# Fitting a minibinder to the helices of OsmC

A surface that mixes oil and charge asks a binder to cover the greasy atoms without cutting charged groups off from water or a partner. This site on osmotically inducible protein OsmC from Spirochaetota poses that problem: its helices display methionine, leucine and tyrosine among lysines and acids, with loops alongside. All structures here are computed, and every verdict on binding is a prediction rather than a measurement.

Target sequence: MQKFVTAQWKKAMAFDLTIEDATIPVDADEQFGGAGYGPKPKALMLTALAGCTGMDVVSMLGKMRIPFDSFSIEIEAKQADEHPKVYTDILVRYRFTGDQLNEDKIETAIELSLGKYCAVAATLKKTATLKHELLMNP

Starting binder, an 89-residue minibinder: GEIEELAEKFAEKLKERYGISSENPPKASNPVYIDIEEEDGVYEVWVFIFAKGKSDEEVEEIRKLAEELKKKVKGLGLEKVEFHYHIRQ

Computed backbone of the complex, before any changes:
Amino acid sequence: MQKFVTAQWKKAMAFDLTIEDATIPVDADEQFGGAGYGPKPKALMLTALAGCTGMDVVSMLGKMRIPFDSFSIEIEAKQADEHPKVYTDILVRYRFTGDQLNEDKIETAIELSLGKYCAVAATLKKTATLKHELLMNP
Amino acid sequence: GEIEELAEKFAEKLKERYGISSENPPKASNPVYIDIEEEDGVYEVWVFIFAKGKSDEEVEEIRKLAEELKKKVKGLGLEKVEFHYHIRQ
Repeated sequence: MQKFVTAQWKKAMAFDLTIEDATIPVDADEQFGGAGYGPKPKALMLTALAGCTGMDVVSMLGKMRIPFDSFSIEIEAKQADEHPKVYTDILVRYRFTGDQLNEDKIETAIELSLGKYCAVAATLKKTATLKHELLMNP
Repeated sequence: GEIEELAEKFAEKLKERYGISSENPPKASNPVYIDIEEEDGVYEVWVFIFAKGKSDEEVEEIRKLAEELKKKVKGLGLEKVEFHYHIRQ
């Protein structure tokens, strides 16, 4: 069964985006008629990237038996000056804390995710340069 | 099970020929991790092989052994098997 996304217009520029059991509100910037109903839709591509690669890395570190206390991802991006303003540069910052972190195993998981298994990363790489940083116990 | 037996023989070859250890916790600088999960007749096999300091020729030999393991696992007549391996040189 293929997954579907629906978008339901609410009013003005606001939409509800539904996939499976989740509904995500989106809106435009105020200068373009937005009323703060939700984030801009384009940024959801970055949230998809963070989720996809984050799950890859957690799964692989579990398989390599690397414990950690906390894990988060921050993403910074630049976009083209001209329409369509695609993301051109994306930095994925992986942040871990823990007593028994292993840099080589964590880098292995990140590289496998961004280079092979993360479909969102593979898609975004067609128009953007993806790089990463790894911060351990910063 | 059959996958576990094949994986054990593979790990023995890596230890004997290259000093790559499957012991838990690993004390050697070059571990191998094998993860086998099954749900509803679908198997997912992951093999992570650390081969730091091995020559390109040794890594190619290890890759061939990993491909042989993959073929044997896929040849077991199981309904669906996903097999993934990675060698860290």

The binder presents three strands to the target. Each design adds swaps to the best design so far, and they carry forward only if predicted binding improves.

## The face and edges of the sheet

The first design pairs E37V with H86Q. Binder E37, on strand 1, only grazes target K63, while H86, on strand 3, rests against target L112. In terms of predicted binding, the pair is a large step backward. No reliable complex emerges. Glutamine may cover leucine less well than a flat ring does, but the lost acid could also matter.

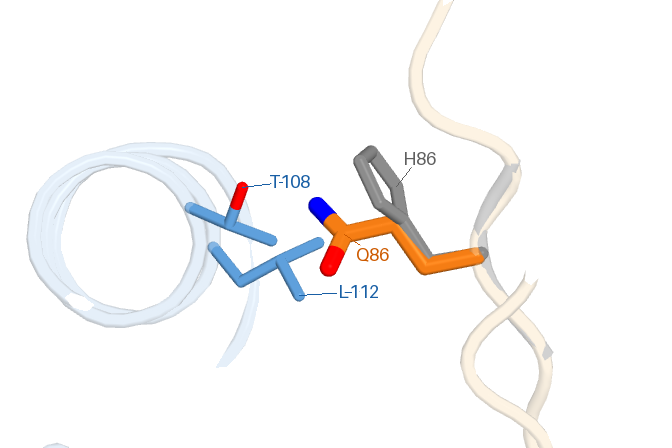
H86Q overlaid on the earlier pose near target T108 and L112, with the old side chain gray, the new one orange and target residues blue. Dashes in these pictures mark polar contacts in a single prediction; the text counts only contacts that most of the models share.

Next come N24D and Y33A. The binder's loop residue N24 brushes target R65. Y33, on strand 1, lies against target M64, R65 and K105, and hydrogen-bonds to that lysine. The sequence containing both is predicted to bind about as tightly as before, so neither is kept. D24 finds no lasting partner, and A33 just reaches target K63 and M64. New salt bridges, from binder D35 to target R65 and binder E44 to target K63, may offset the missing ring.

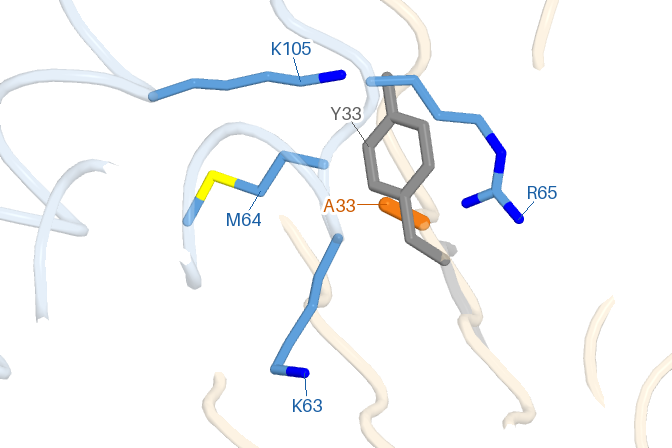
Y33A beside target K63, M64, R65 and K105.

Let's talk about E44G and F50Y, both on strand 2. Binder E44 skims target K63, and F50 sits against target M64 and K105. Together the swaps hurt predicted binding severely, leaving no trustworthy pose. Tyrosine may push a hydroxyl into a greasy contact, while glycine may loosen the strand.

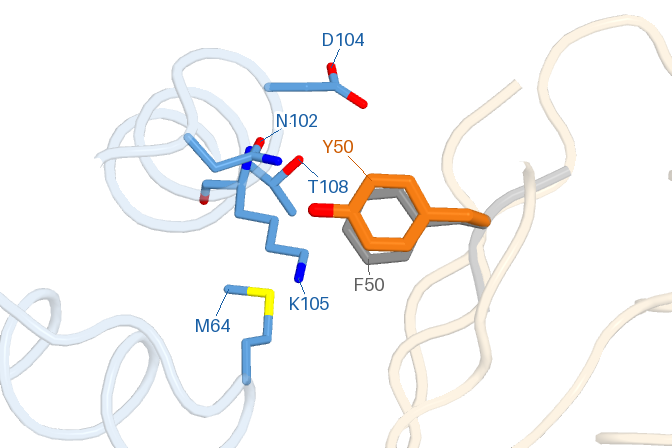
F50Y overlaid on the earlier pose, with target M64, N102, D104, K105 and T108.

W46F and R88Q each shrink a binder side chain. W46, on strand 2, covers target M60, K63 and Y117. R88, on strand 3, forms salt bridges with target D104 and E111 and a hydrogen bond with T108. Modelled binding after these swaps is far worse, and the binder's placement becomes uncertain. Phenylalanine offers less surface and glutamine has no charge to pair with acids, so either could be responsible.

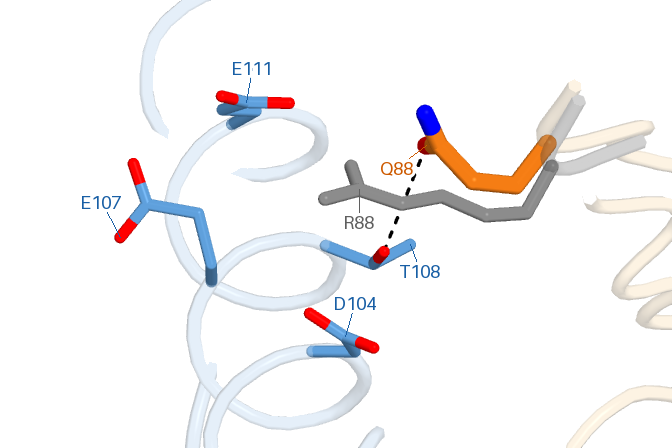
R88Q near target D104, E107, T108 and E111.

F50D and H86R put charges where binder rings meet target M64 and K105 (F50) and L112 (H86). Checked in silico, this looks like a major downgrade. There is no dependable pose to inspect, but the cost of pulling charges out of water and onto methionine and leucine is a plausible cause.

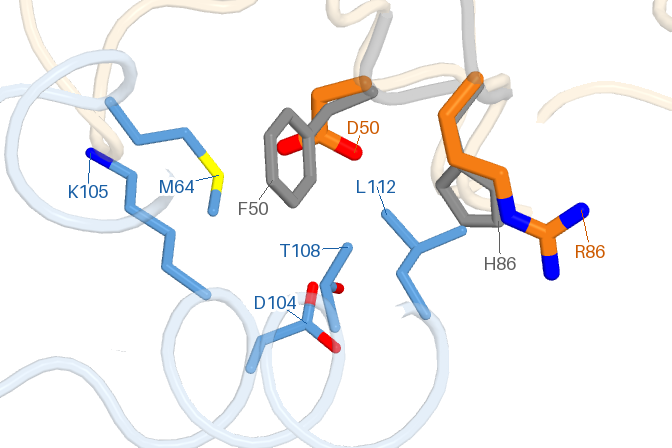
H86R and F50D overlaid on the earlier pose, with target M64, D104, K105, T108 and L112.

D35P replaces the binder's strand 1 acid that pairs with target K63, and F50H changes the ring against target M64 and K105. These swaps are expected to lower affinity sharply. The complex cannot be modelled with confidence. Proline removes both the charge and a backbone NH that strands normally use, while histidine may be too polar for the methionine.

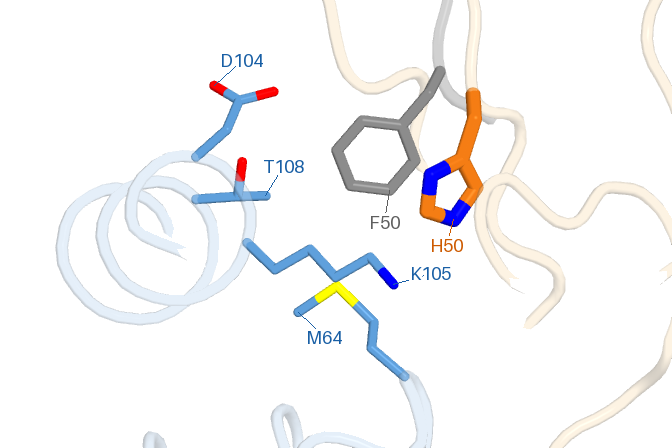
F50H overlaid on the earlier pose, with target M64, D104, K105 and T108.

## Around the methionines and their charged neighbours

Y33H alters the binder ring lying against target M64, R65 and K105, and K52I replaces a loop lysine that forms a salt bridge with target D104. In terms of predicted binding, this is neither a gain nor a loss, and the starting design stays. H33 still meets M64 and hydrogen-bonds to K105. I52 leans on D104, and binder F50 extends to target D104 and T108. The K52 salt bridge appears dispensable, perhaps because added packing compensates.

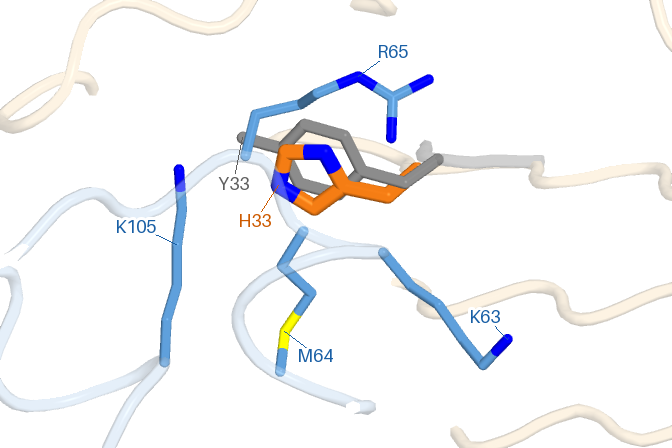
Y33H beside target K63, M64, R65 and K105.

Now take F48L with R88A. Binder F48, on strand 2, nestles among target M60, K63, M64 and L112, while R88 links target D104, T108 and E111. The sequence containing these swaps is predicted to bind much more loosely, with no credible pose. Leucine may underfill the hydrophobic patch, and alanine cannot reach the acids; their separate costs are unknown.

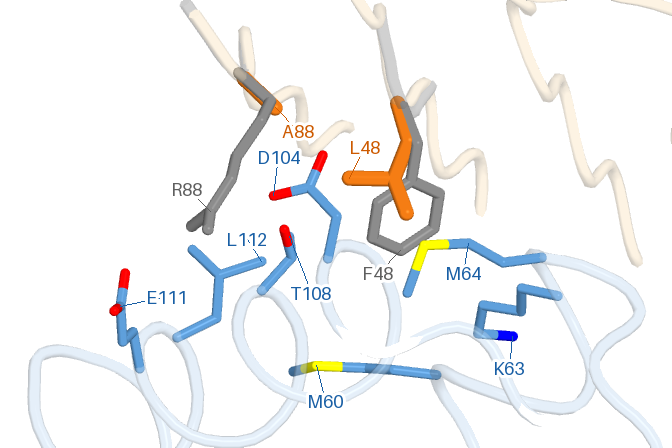
F48L and R88A overlaid on the earlier pose, with target M60, K63, M64, D104, T108, E111 and L112.

Consider Y33D and F48W, which change the binder rings on either side of target M64: Y33 toward R65 and K105, and F48 toward M60 and L112. They hurt predicted binding badly, and no convincing complex forms. Since position 33 tolerates alanine and histidine in other designs, losing tyrosine is an unlikely explanation. A charge beside methionine or an oversized tryptophan is more plausible.

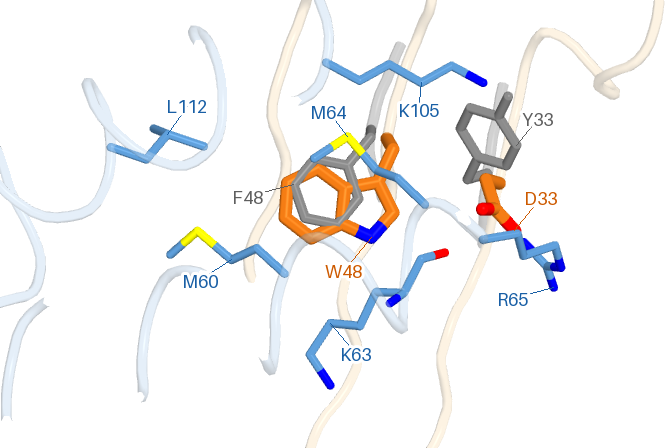
F48W and Y33D overlaid on the earlier pose, with target M60, K63, M64, R65, K105 and L112.

D35K reverses the binder charge paired with target K63, and F50Y adds a hydroxyl to the ring against target M64 and K105. Computed binding is far worse than that of the best design so far, and the pose is unreliable. Lysine facing lysine should repel. F50Y has now fared poorly with two different companions, which casts suspicion on the hydroxyl without isolating it.

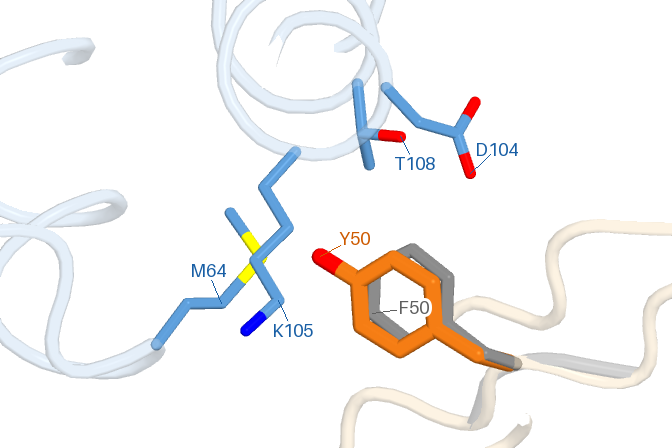
F50Y overlaid on the earlier pose, with target M64, D104, K105 and T108.

## Strand 3 and the polar rim

P31N changes a binder proline on strand 1 with no persistent target contact, and H86F changes the ring against target L112. Checked in silico, the pair looks like an upgrade, and both swaps carry forward. F86 touches target Y117 as well as L112, suggesting that a nonpolar ring suits this patch. N31 and the backbone of binder S29 hydrogen-bond to target K105, while binder Y33 gives up its bond there. Either swap could supply the gain.

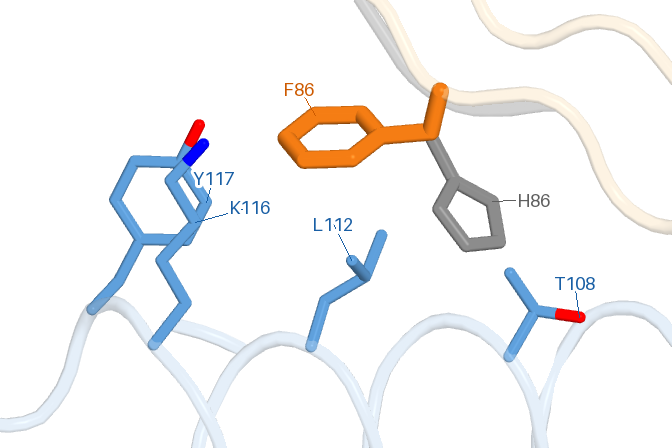
H86F among target T108, L112, K116 and Y117.

On this new background, I34W enlarges a strand 1 residue that grazes target R65. R88K replaces the binder arginine that now hydrogen-bonds to target T108 and pairs with E111. The swaps are expected to lower affinity greatly. W34 makes only glancing contact with target K63 and R65. K88 keeps the E111 salt bridge but loses T108, and binder F86 leaves target Y117 for T108. Arginine's broad, hydrogen-bonding tip may matter beyond its charge, though tryptophan could share the blame.

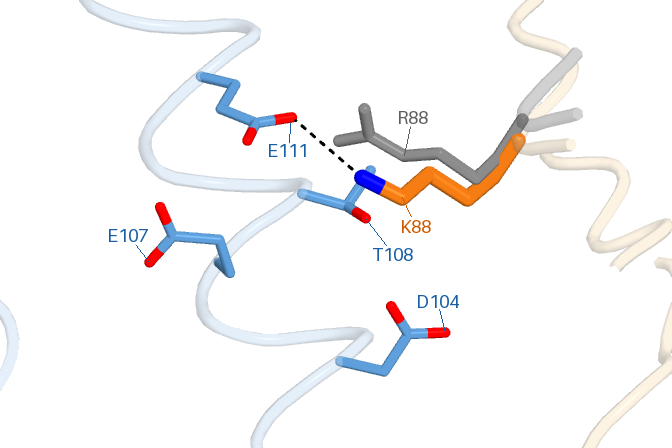
R88K near target D104, E107, T108 and E111.

E37R and E44L remove binder acids near target K63: E37 now forms a salt bridge with it, while E44 is barely in reach. In terms of predicted binding, this is a step backward. Neither new side chain holds a target contact, binder N31 loses target K105, and binder F86 loses target Y117. The likely lesson is that K63 prefers negative neighbours.

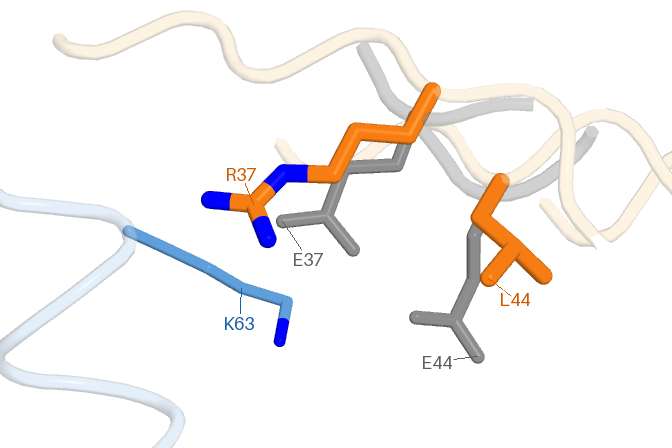
E37R and E44L near target K63.

## The binder loop and the neighbouring sheet

S29N changes a binder loop residue whose backbone hydrogen-bonds to target K105, and Y33A trims the ring now resting on target M64 and K105. The sequence containing them is predicted to bind more tightly and becomes the best design so far. N29 keeps the backbone bond, and A33 still touches M64. The contacts do not explain the gain. Y33A made no net difference alongside N24D, so its companion or its background may matter.

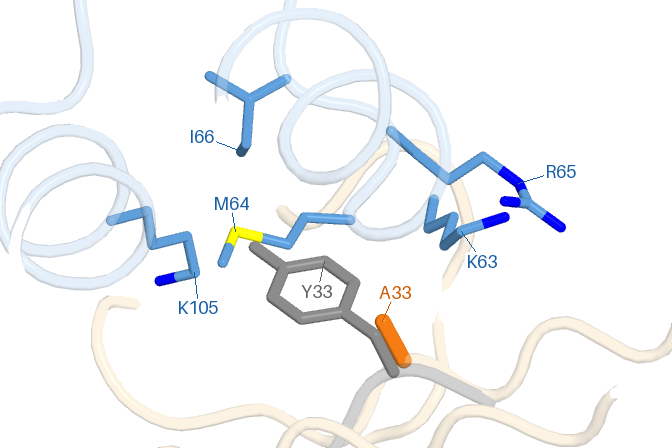
Y33A beside target K63, M64, R65, I66 and K105.

Let's look at A33G and F86H. The binder's A33 methyl meets target M64, and F86 spans target L112 and Y117. The pair hurts predicted binding and is dropped. G33 loses touch with the target, and H86 retains only L112. Both changes reduce hydrophobic contact, which fits a preference for phenylalanine at 86, although glycine may contribute to the decline.

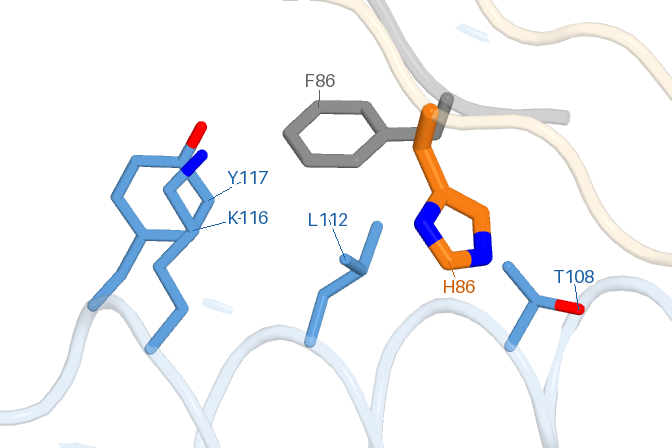
F86H among target T108, L112, K116 and Y117.

N24D and P25D place acids in the binder loop, where N24 now lies against target R65 and P25 only brushes it. Modelled binding is better than that of the best design so far, and both are kept. D24 forms a salt bridge with R65, and the D25 backbone hydrogen-bonds to target K105, while binder N29 lets go of it. Binder P26 settles against target P67 and Q100 and bonds to N102 through its backbone. Because D24 found no partner earlier, the salt bridge may depend on a loop reshaped by P25D or the swaps already adopted.

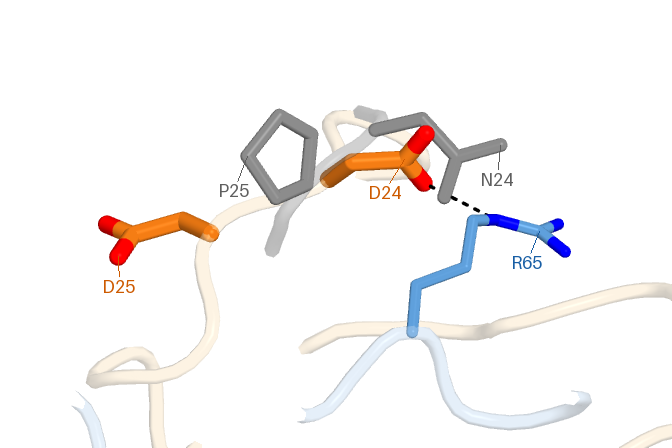
N24D and P25D near target R65.

K27R changes a binder loop lysine that touches target Q100 and hydrogen-bonds to the L101 backbone. F48I changes the ring against target M60, K63 and M64. Checked in silico, this looks like a downgrade. R27 merely grazes target N102, I48 keeps only M64, and binder A33 loses that methionine. Isoleucine probably covers too little of the patch, though the weakened loop contacts could matter too.

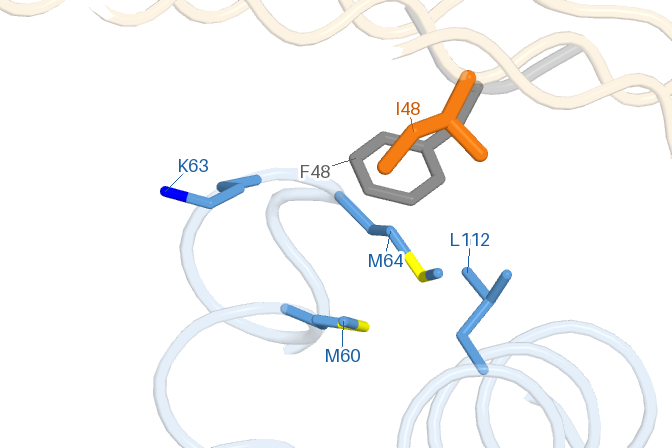
F48I among target M60, K63, M64 and L112.

## What the OsmC site asks of a binder

The best design overall carries N24D, P25D, S29N, P31N, Y33A and H86F. It is predicted to bind far better than the start, with a confidently modelled interface.

Final binder: GEIEELAEKFAEKLKERYGISSEDDPKANNNVAIDIEEEDGVYEVWVFIFAKGKSDEEVEEIRKLAEELKKKVKGLGLEKVEFHYFIRQ

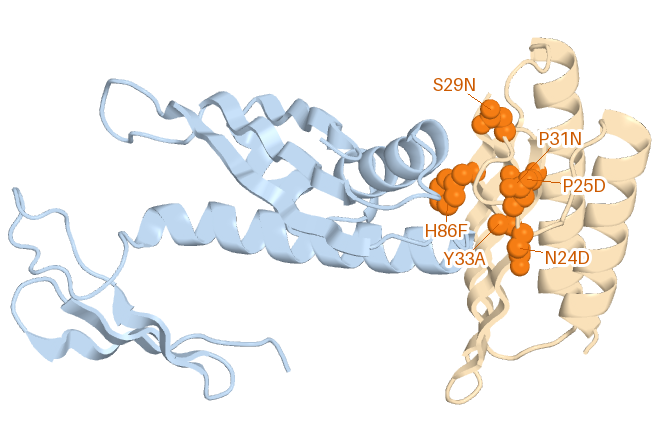
The final complex, with the target pale blue, the binder pale orange and side chains that differ from the start as orange spheres.

The predictions favor an aromatic centre: binder W46, F48 and F50 over target M60 and M64, with H84 and F86 beside target Y117 and L112. Position 33 needs no ring, and alanine is enough to touch M64.

Around that centre, they favor complementary charge. Binder acids at 24, 35 and 37 meet target K63 and R65, and arginine at 88 links target D104, T108 and E111. The binder loop offers backbone hydrogen bonds to target N102 and K105, supported by N31, while K27 reaches the target's L101 backbone.

Because the swaps come in pairs, the cautions apply less certainly to any single position. The predictions argue against resizing binder W46 or F48, adding polarity at 50 or 86, replacing R88, putting aspartate or glycine at 33, and setting positive charges opposite target K63.